# Fitting an antibody Fv to the quinol monooxygenase YgiN

This site on the bacterial quinol monooxygenase YgiN posed a mixed chemical problem. Acidic and basic side chains sat close together among exposed loop backbone and small nonpolar patches on helices, so a binder had to cover the greasy parts without leaving polar groups buried and unpaired.

Target sequence: MTNATAPSTRPEGLATMPGPIPFAKQPSEARHDGAIVTGKNREDGREAFYIHIEAKPGRGDGIVQMLRDIYGCVLDEPATGPWLGVRYSERVFGIFESFPNIAGRHAHVAGGGGDIFRDNARMNDILLQPAHVYRLDVLLNKADIGK

Starting Fv: VH: EVQLVESGGGLVQPGGSLRLSCAASGFTKSINLMNWVRQAPGKGLEWVGEIRRIGYGYTTHYAESVKGRFTISRDDSKNSLYLQMNSLKTEDTAVYYCARDNVIVGDFGDFVLVMDPWGQGTTVTVSS VL: DIVMTQTPLSLSVTPGQPASISCKSSQSLKNLSGNDKLNWVLQKPGQSPQRLIYEASNRASGVPDRFSGSGSGTDFTLKISRVEAEDVGVYYCMQDWTYPTFGQGTKLEIK

Here is the predicted structure of the unmutated complex.
Amino acid sequence: MTNATAPSTRPEGLATMPGPIPFAKQPSEARHDGAIVTGKNREDGREAFYIHIEAKPGRGDGIVQMLRDIYGCVLDEPATGPWLGVRYSERVFGIFESFPNIAGRHAHVAGGGGDIFRDNARMNDILLQPAHVYRLDVLLNKADIGK
Amino acid sequence: EVQLVESGGGLVQPGGSLRLSCAASGFTKSINLMNWVRQAPGKGLEWVGEIRRIGYGYTTHYAESVKGRFTISRDDSKNSLYLQMNSLKTEDTAVYYCARDNVIVGDFGDFVLVMDPWGQGTTVTVSS
Amino acid sequence: DIVMTQTPLSLSVTPGQPASISCKSSQSLKNLSGNDKLNWVLQKPGQSPQRLIYEASNRASGVPDRFSGSGSGTDFTLKISRVEAEDVGVYYCMQDWTYPTFGQGTKLEIK
């Protein structure tokens, strides 16, 4: 007896938008104030985060202000860069950031930007859910694009 | 490894002023957040206030019991934290501790702030 | 301010016997990520406070495994499975969900 699913009425490839690229189940998942962190802790090489951020309804401006505040902290961090605060939609934002090594990443997490995520009252007010921090290996990096 | 040593305690009359110092040694340059905590004779611990690192413009916050009378400052070039206490009252009599908020990195790269280490304390007595 | 309430305030224990200390907070100490921002601190006689437990159940480095923390939200417990003479002192719970506040302390004595 054959089990049949209804055929799709749409062409392949355009019917769904996957969420952020998940890492396979990793040996660690960490929970920090305001964030959940996944991915391998690299022991060498360049480190990076991608951070997925979703605002509560009507609180997108709160995330924009949070990103501005983090940016102010990052300007004083010699081991954080490049750093990009980005907006996907009214309520969905992200951060792309890199570090020369794990020590730079740790200094960033301990720094002022990390302190903003540790502000529980503020994070409860603006975040729909914990930010999701993906630990990333930097495979390729093109240096400065201009002055 | 990291050590905190308070100094500057002593006997002061009500309405007087006193400045406490906390000297830090044995750690790398940046200290994110520093606290003052006090303990009155025979009583429990009471948080007094905090000061954040230079990236925040040295923002401070205080317990209501000392707000407007106490000022926390820091000098990162000397690895030092200060507590300026003005308009002292007898209820300010206590042992004063400084304490760092430290980031613990766990086996999986977890980051947790904990109040550690604590200094040995310095005694302030406010009496007529 | 988050009010932290400890019970009992005093505890007298025969060496080798268990001890249990309760701490209740006036609001949930669980952050957005689900971590409980509750710490246990010990002050031995004549000494500065020292950290025992962070995030409700994690032992700090060097803390013997006879110490354990449990609980979640607003209700927390510190247990010592077998009290030893060196455990004498005052135990405090402390929240760091926001600006820190301490419980009143529980004095542990040996009978």
């Amino acid at each position: 007896m054959t089990n049949a699913t209804a055929p799709s009425t749409r062409p392949e490839g355009l019917a769904t938008m996957p969420g952020p690229i998940p890492f396979a189940k990793q040996p660690s998942e960490a929970r920090h104030d305001g964030a959940i962190v996944t991915g391998k802790n690299r022991e060498d090489g360049r480190e990076a985060f991608y951070i997925h951020i979703e605002a509560k309804p009507g609180r997108g401006d709160g995330i924009v202000q949070m990103l501005r505040d983090i940016y102010g902290c990052v300007l004083d961090e010699p081991a954080t860069g490049p750093w990009l605060g980005v907006r996907y939609s009214e309520r969905v934002f992200g951060i792309f950031e890199s570090f020369p090594n794990i020590a730079g990443r740790h200094a960033h997490v301990a720094g002022g930007g990390g302190d903003i995520f540790r502000d529980n009252a503020r994070m409860n007010d603006i975040l729909l859910q914990p930010a999701h921090v993906y630990r990333l290996d930097v495979l390729l990096n093109k240096a400065d694009i201009g002055k | 490894e990291v050590q905190l040593v308070e100094s500057g305690g002593g006997l002061v009359q009500p309405g007087g002023s006193l400045r406490l110092s906390c000297a830090a040694s044995g750690f790398t340059k940046s200290i994110n957040l520093m606290n003052w905590v006090r303990q009155a004779p025979g009583k429990g611990l009471e948080w007094v206030g905090e000061i954040r690192r230079i990236g925040y413009g040295y923002t401070t916050h205080y317990a209501e019991s000392v707000k407007g009378r106490f000022t926390i400052s820091r000098d990162d070039s000397k690895n030092s934290l200060y507590l300026q206490m003005n308009s002292l009252k007898t209820e300010d009599t206590a042992v004063y501790y400084c304490a760092r908020d430290n980031v613990i990195v766990g086996d999986f790269g977890d980051f947790v702030l904990v109040m550690d280490p604590w200094g040995q304390g310095t005694t302030v007595t406010v009496s007529s | 301010d988050i009010v932290m309430t400890q019970t009992p305030l005093s505890l007298s224990v025969t060496p080798g016997q268990p001890a249990s200390i309760s701490c209740k907070s006036s609001q949930s100490l669980k952050n957005l990520s689900g971590n409980d921002k509750l710490n246990w601190v010990l002050q031995k006689p004549g000494q500065s406070p020292q950290r025992l437990i962070y995030e409700a159940s994690n032992r700090a480095s060097g803390v013997p495994d006879r110490f354990s923390g449990s609980g979640s939200g607003t209700d927390f417990t510190l247990k010592i499975s077998r009290v030893e003479a060196e455990d004498v002192g005052v135990y405090y719970c402390m929240q760091d969900w926001t600006y820190p506040t301490f419980g009143q302390g529980t004095k542990l004595e040996i009978k």

Every structure and binding effect here was computed rather than measured. Binder residues carry H: (heavy) or L: (light), target residues have no prefix, and numbering runs sequentially along each chain. Each trial was built on the best design so far, called the working design.

## Trial 1: L:W97F

L:W97 in CDR-L3 rested against N120 and A121, and its backbone hydrogen-bonded to N120. Against the phenylalanine variant, the working design held a large predicted advantage. The variant could not be placed reliably, but a smaller ring apparently could not replace the indole.

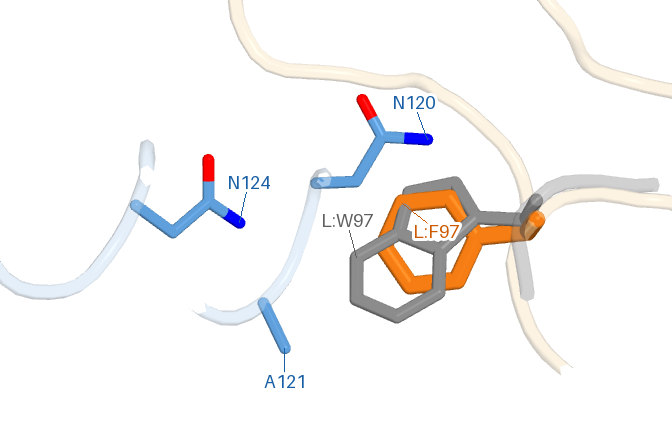
L:W97F overlaid on the earlier pose near N120, A121 and N124, with the old side chain gray, the new one orange and target residues blue. Here and below, any dashes link polar atoms that lie close in one sampled model; only those that persist from model to model count as bonds in the text.

## Trial 2: H:F111K+L:K37R

H:F111 in CDR-H3 lay against H32, H106 and V109, while L:K37 in CDR-L1 formed a salt bridge with D33. Predicted binding was diminished by the pair. No dependable pose emerged. A charge replacing the ring may have been costly, but neither mutation was tested alone.

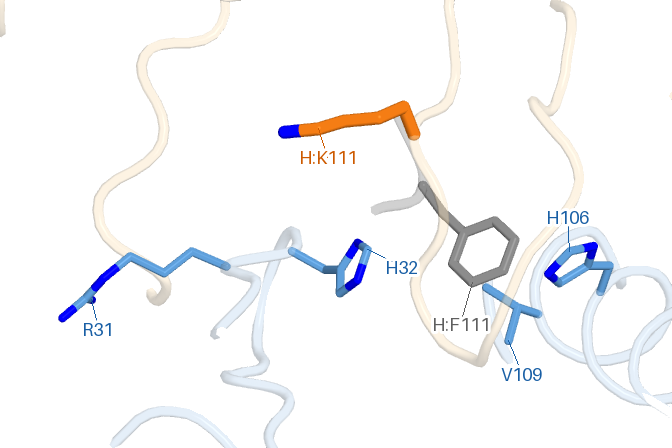
H:F111K overlaid on the earlier pose near R31, H32, H106 and V109.

## Trial 3: L:L32T

L:L32 in CDR-L1 made nonpolar contact with L127 and P130. With threonine in place, the binder was predicted to fall far short of the working design. Its placement was uncertain, though a shorter, more polar side chain would plausibly cover this patch poorly.

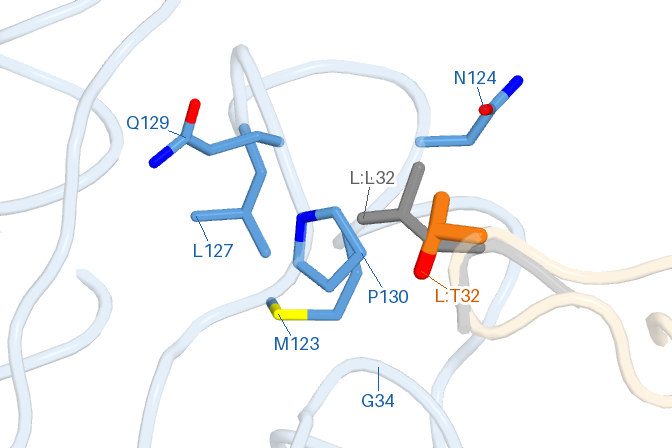
L:L32T with M123, N124, L127 and P130.

## Trial 4: H:F108T+L:W97Q

H:F108 in CDR-H3 hydrogen-bonded to R135 through its backbone, and L:W97 covered N120 and A121. The variant sharply reduced computed binding. It gave no trustworthy contacts, although trial 1 made the lost tryptophan a suspect.

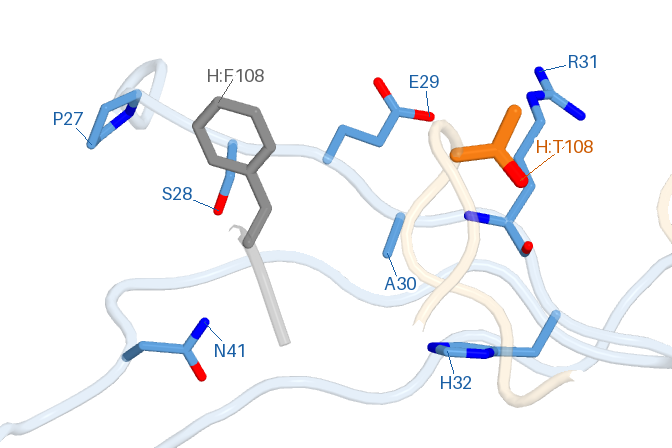
H:F108T overlaid on the earlier pose near E29, A30 and N41.

## Trial 5: H:F111N+L:W97S

Small polar residues replaced the ring facing H32, H106 and V109 and the indole facing N120 and A121. The predicted advantage went heavily to the working design. The variant's pose was unresolved, and the likeliest cost was lost aromatic surface.

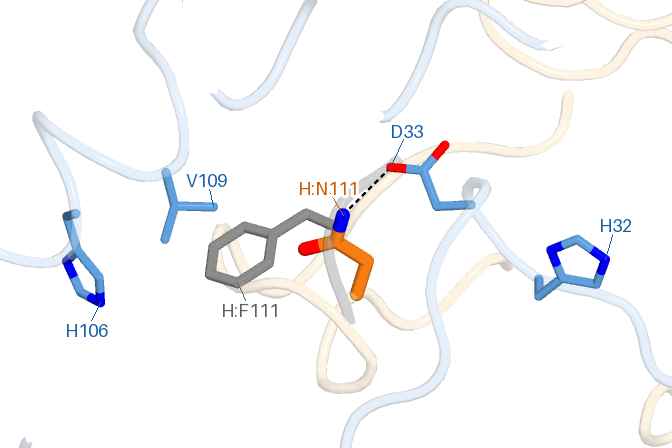
H:F111N with H32, D33, H106 and V109.

## Trial 6: H:F108W+L:S33R

H:F108 had its backbone bond to R135. L:S33 in CDR-L1 hydrogen-bonded to the backbone of H32, G34 and A35, and through its own backbone to R31. Modelled binding was greatly diminished by these mutations. No clear pose was found, but arginine may have been too bulky so near the target loop.

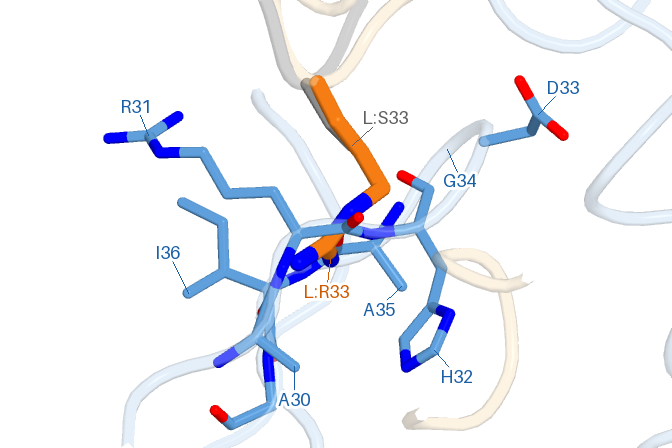
L:S33R overlaid on the earlier pose near R31, H32, G34 and A35.

## Trial 7: H:V105A+L:S33R

The same loop-binding serine was replaced, now alongside H:V105, a CDR-H3 residue then without a consistent target contact. With both mutations, the binder was predicted to underperform badly, and its placement was again uncertain. The shared arginine was the likely cause, though it was never isolated.

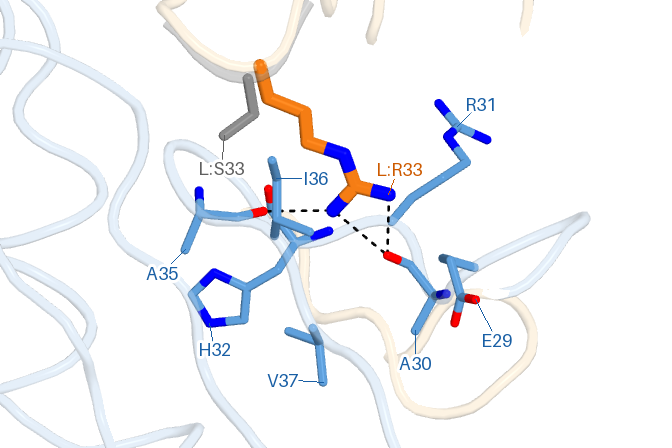
L:S33R with R31, H32, A35 and I36.

## Trial 8: H:D110S+H:L113R

In CDR-H3, H:D110 touched A30 and H:L113 leaned on R118. The variant improved predicted binding and became the working design. H:S110 only grazed A30, R31 and H32, while H:R113 still lay against R118. These contacts did not explain the gain, though a more positive loop may have suited nearby D33 and D115.

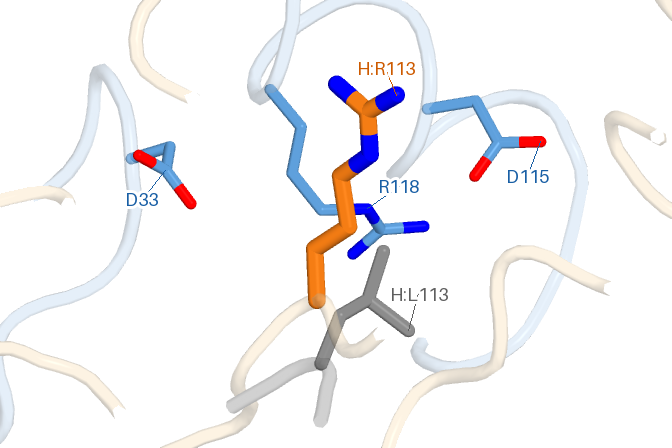
H:L113R with D33, D115 and R118.

## Trial 9: H:K29F+H:R113S

H:K29 in CDR-H1 had no lasting target contact, whereas H:R113 met R118. The computed advantage stayed with the working design. H:F29 also found no regular partner, and H:S113 merely brushed D33 and R118. Losing arginine's reach and charge probably hurt, although the phenylalanine could have contributed.

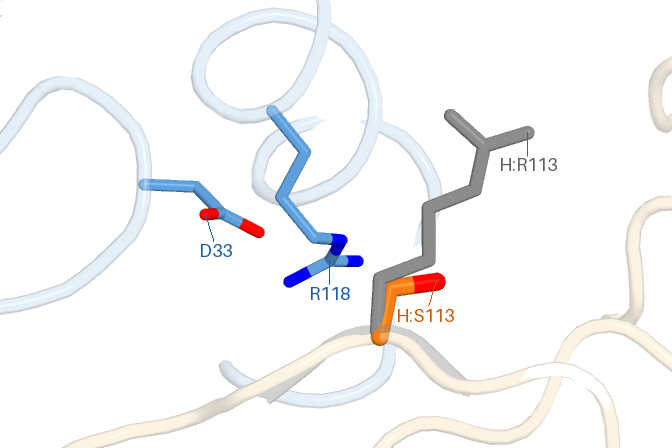
H:R113S with D33 and R118.

## Trial 10: H:F111V+L:S33Y

H:F111 covered H32, H106 and V109, with a backbone hydrogen bond to H32, and L:S33 held the loop around G34. Predicted binding was severely diminished by the pair.

H:V111 made only glancing contacts. L:Y33 bonded to the G34 backbone and pressed against G34, A35 and P130, but the pose shifted, and D33 lost its hydrogen bond from L:N31 and its packing with L:K37. Too little bulk at one position and too much at the other probably displaced the binder.

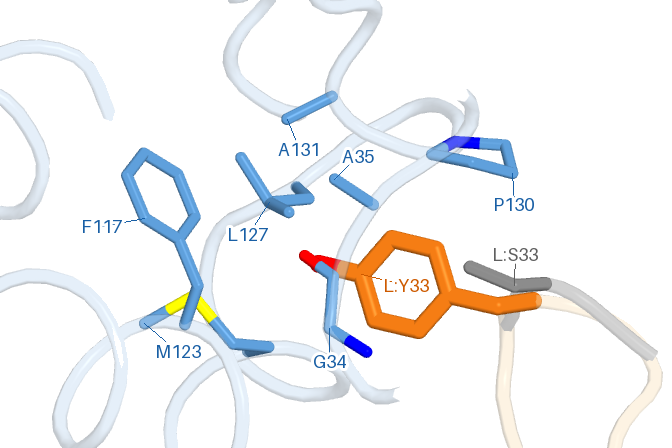
L:S33Y with G34, A35 and P130.

## Trial 11: H:F108D

By now H:F108 only skimmed E29, A30 and R135. With aspartate there, the binder was predicted to outbind the working design, and the mutation was kept.

H:D108 itself scarcely reached A30, N41 and R135. Elsewhere, H:R53 gained a salt bridge with D115 and a hydrogen bond to the A110 backbone, and the H:G109 backbone bonded to H32. Hydrogen bonds from H:F111 to H32 and from L:S33 to R31 and H32 were lost. The benefit may therefore have come from the loops resettling.

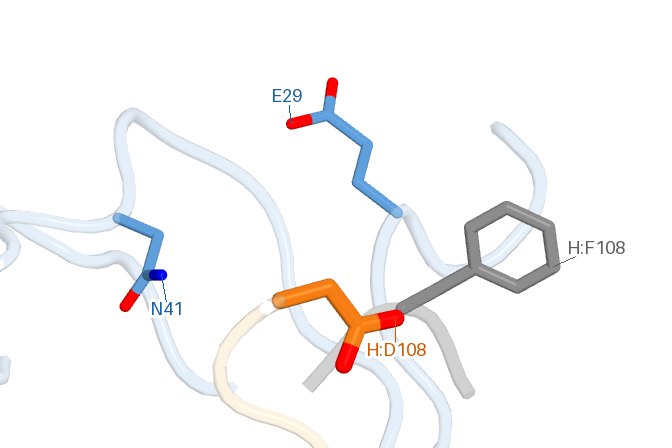
H:F108D with E29 and N41.

## Trial 12: H:Y56L

H:Y56 in CDR-H2 contacted C73, G112, D115 and I116 and hydrogen-bonded to the backbone of G112 and I116. Leucine improved modelled binding and was carried forward.

H:L56 nestled against C73 and I116, while the H:D107 backbone bond to N41 and the packing of H:R113 against R118 disappeared. A compact aliphatic group perhaps fitted this patch better, but the contacts alone did not account for the gain.

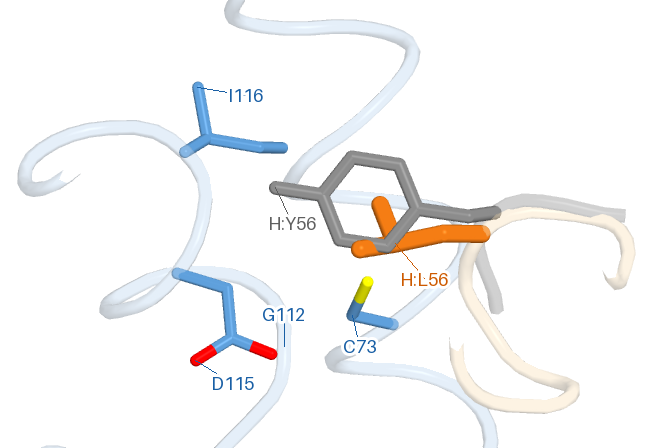
H:Y56L with C73, G112, D115 and I116.

## Trial 13: H:V103L

H:V103 in CDR-H3 sat against A110. Leucine versus the working design was roughly a predicted tie, so valine stayed. H:L103 reached R118 as well as A110. Gains elsewhere, including backbone bonds to N41 and R135, may have been offset by lost packing at G112, H106 and N120.

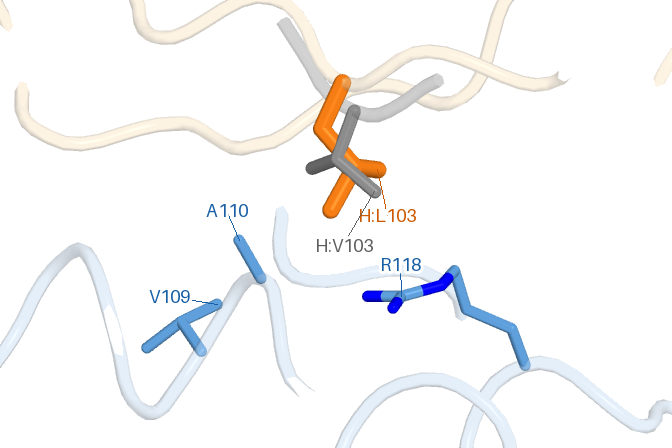
H:V103L with V109, A110 and R118.

## Trial 14: L:W97Q

L:W97 still covered N120 and A121 and bonded to N120 through its backbone. Computed binding was greatly diminished by glutamine. L:Q97 kept that bond and added another to N120, but its packing vanished, as did that of L:N31 against N120. Together with trial 1, this suggested that the broad indole surface was what mattered.

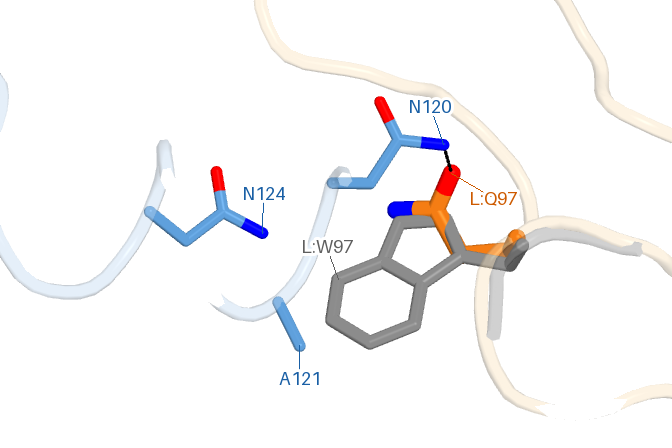
L:W97Q with N120, A121 and N124.

## Trial 15: L:T98L

L:T98 in CDR-L3 had no persistent partner on the target. With leucine in place, the binder was predicted to about match the working design, which was retained. L:L98 just brushed A121, presumably burying too little surface to matter.

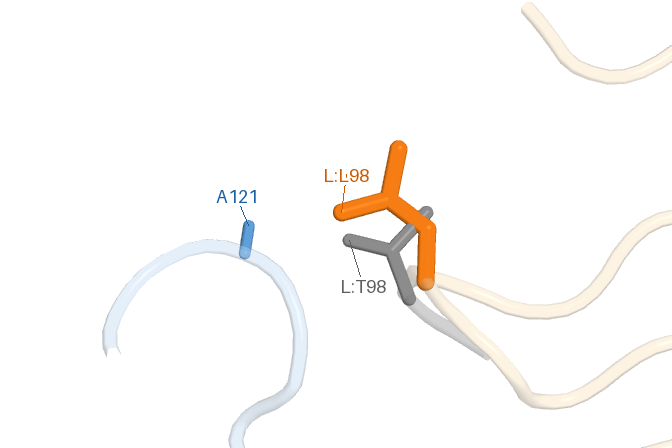
L:T98L with A121.

## Trial 16: H:R113L

This mutation restored the starting leucine where H:R113 now only grazed D33 and R118. It reduced predicted binding steeply and was dropped.

H:L113 settled against R118 and H:L56 reached D115, but the pose moved. H:V105 lost H106, H:S110 lost R31, and H:G109 lost its bond to H32. This isolated the value of arginine in the working design. Its charge near D33, which neither leucine nor serine could supply, was a plausible reason.

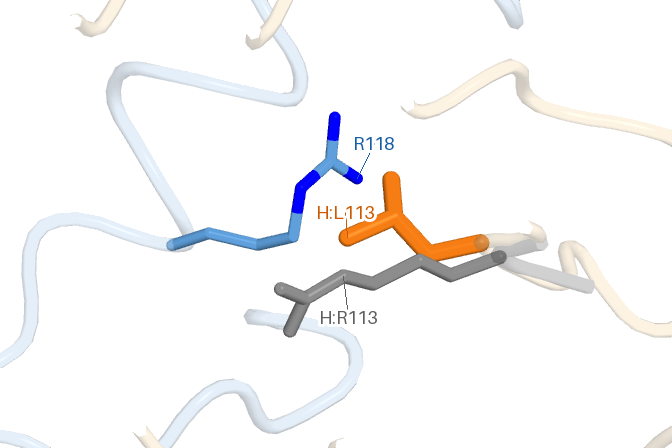
H:R113L beside R118, with the earlier binder overlaid on the new pose.

## The final design

The best design carried H:Y56L+H:F108D+H:D110S+H:L113R. It was predicted to bind far better than the start, with moderate confidence in the modelled interface.

Final Fv: VH: EVQLVESGGGLVQPGGSLRLSCAASGFTKSINLMNWVRQAPGKGLEWVGEIRRIGLGYTTHYAESVKGRFTISRDDSKNSLYLQMNSLKTEDTAVYYCARDNVIVGDDGSFVRVMDPWGQGTTVTVSS VL: DIVMTQTPLSLSVTPGQPASISCKSSQSLKNLSGNDKLNWVLQKPGQSPQRLIYEASNRASGVPDRFSGSGSGTDFTLKISRVEAEDVGVYYCMQDWTYPTFGQGTKLEIK

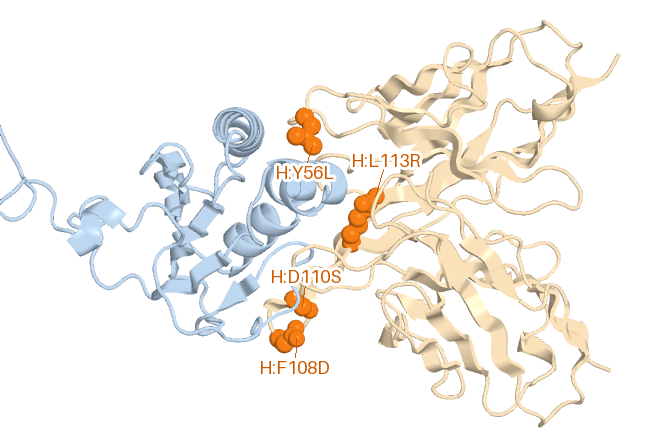
The final complex, with the target pale blue, the binder pale orange and side chains that differ from the start as orange spheres.

## What this target wants

On the light chain, the predictions favored tryptophan at L:97 over N120 and A121, and leucine at L:32 against M123, N124, L127 and P130. Paired mutations gave less direct support for a small hydrogen-bonding serine at L:33 beside G34 and A35, and for phenylalanine at H:111 against H32, H106 and V109.

The heavy chain did best in the models with leucine at H:56 against C73 and I116, aspartate at H:108, and arginine at H:113 near D33. Serine at H:110 was never tested alone. Salt bridges completed the final model, joining H:R52 to D119, H:R53 to D115, L:K37 to D33 and L:E55 to R31.

Enlarging H:103 or L:98 to leucine brought no predicted benefit. The predictions argued against shrinking the nonpolar anchors, crowding L:33, or removing the arginine at H:113 just because its contacts looked slight.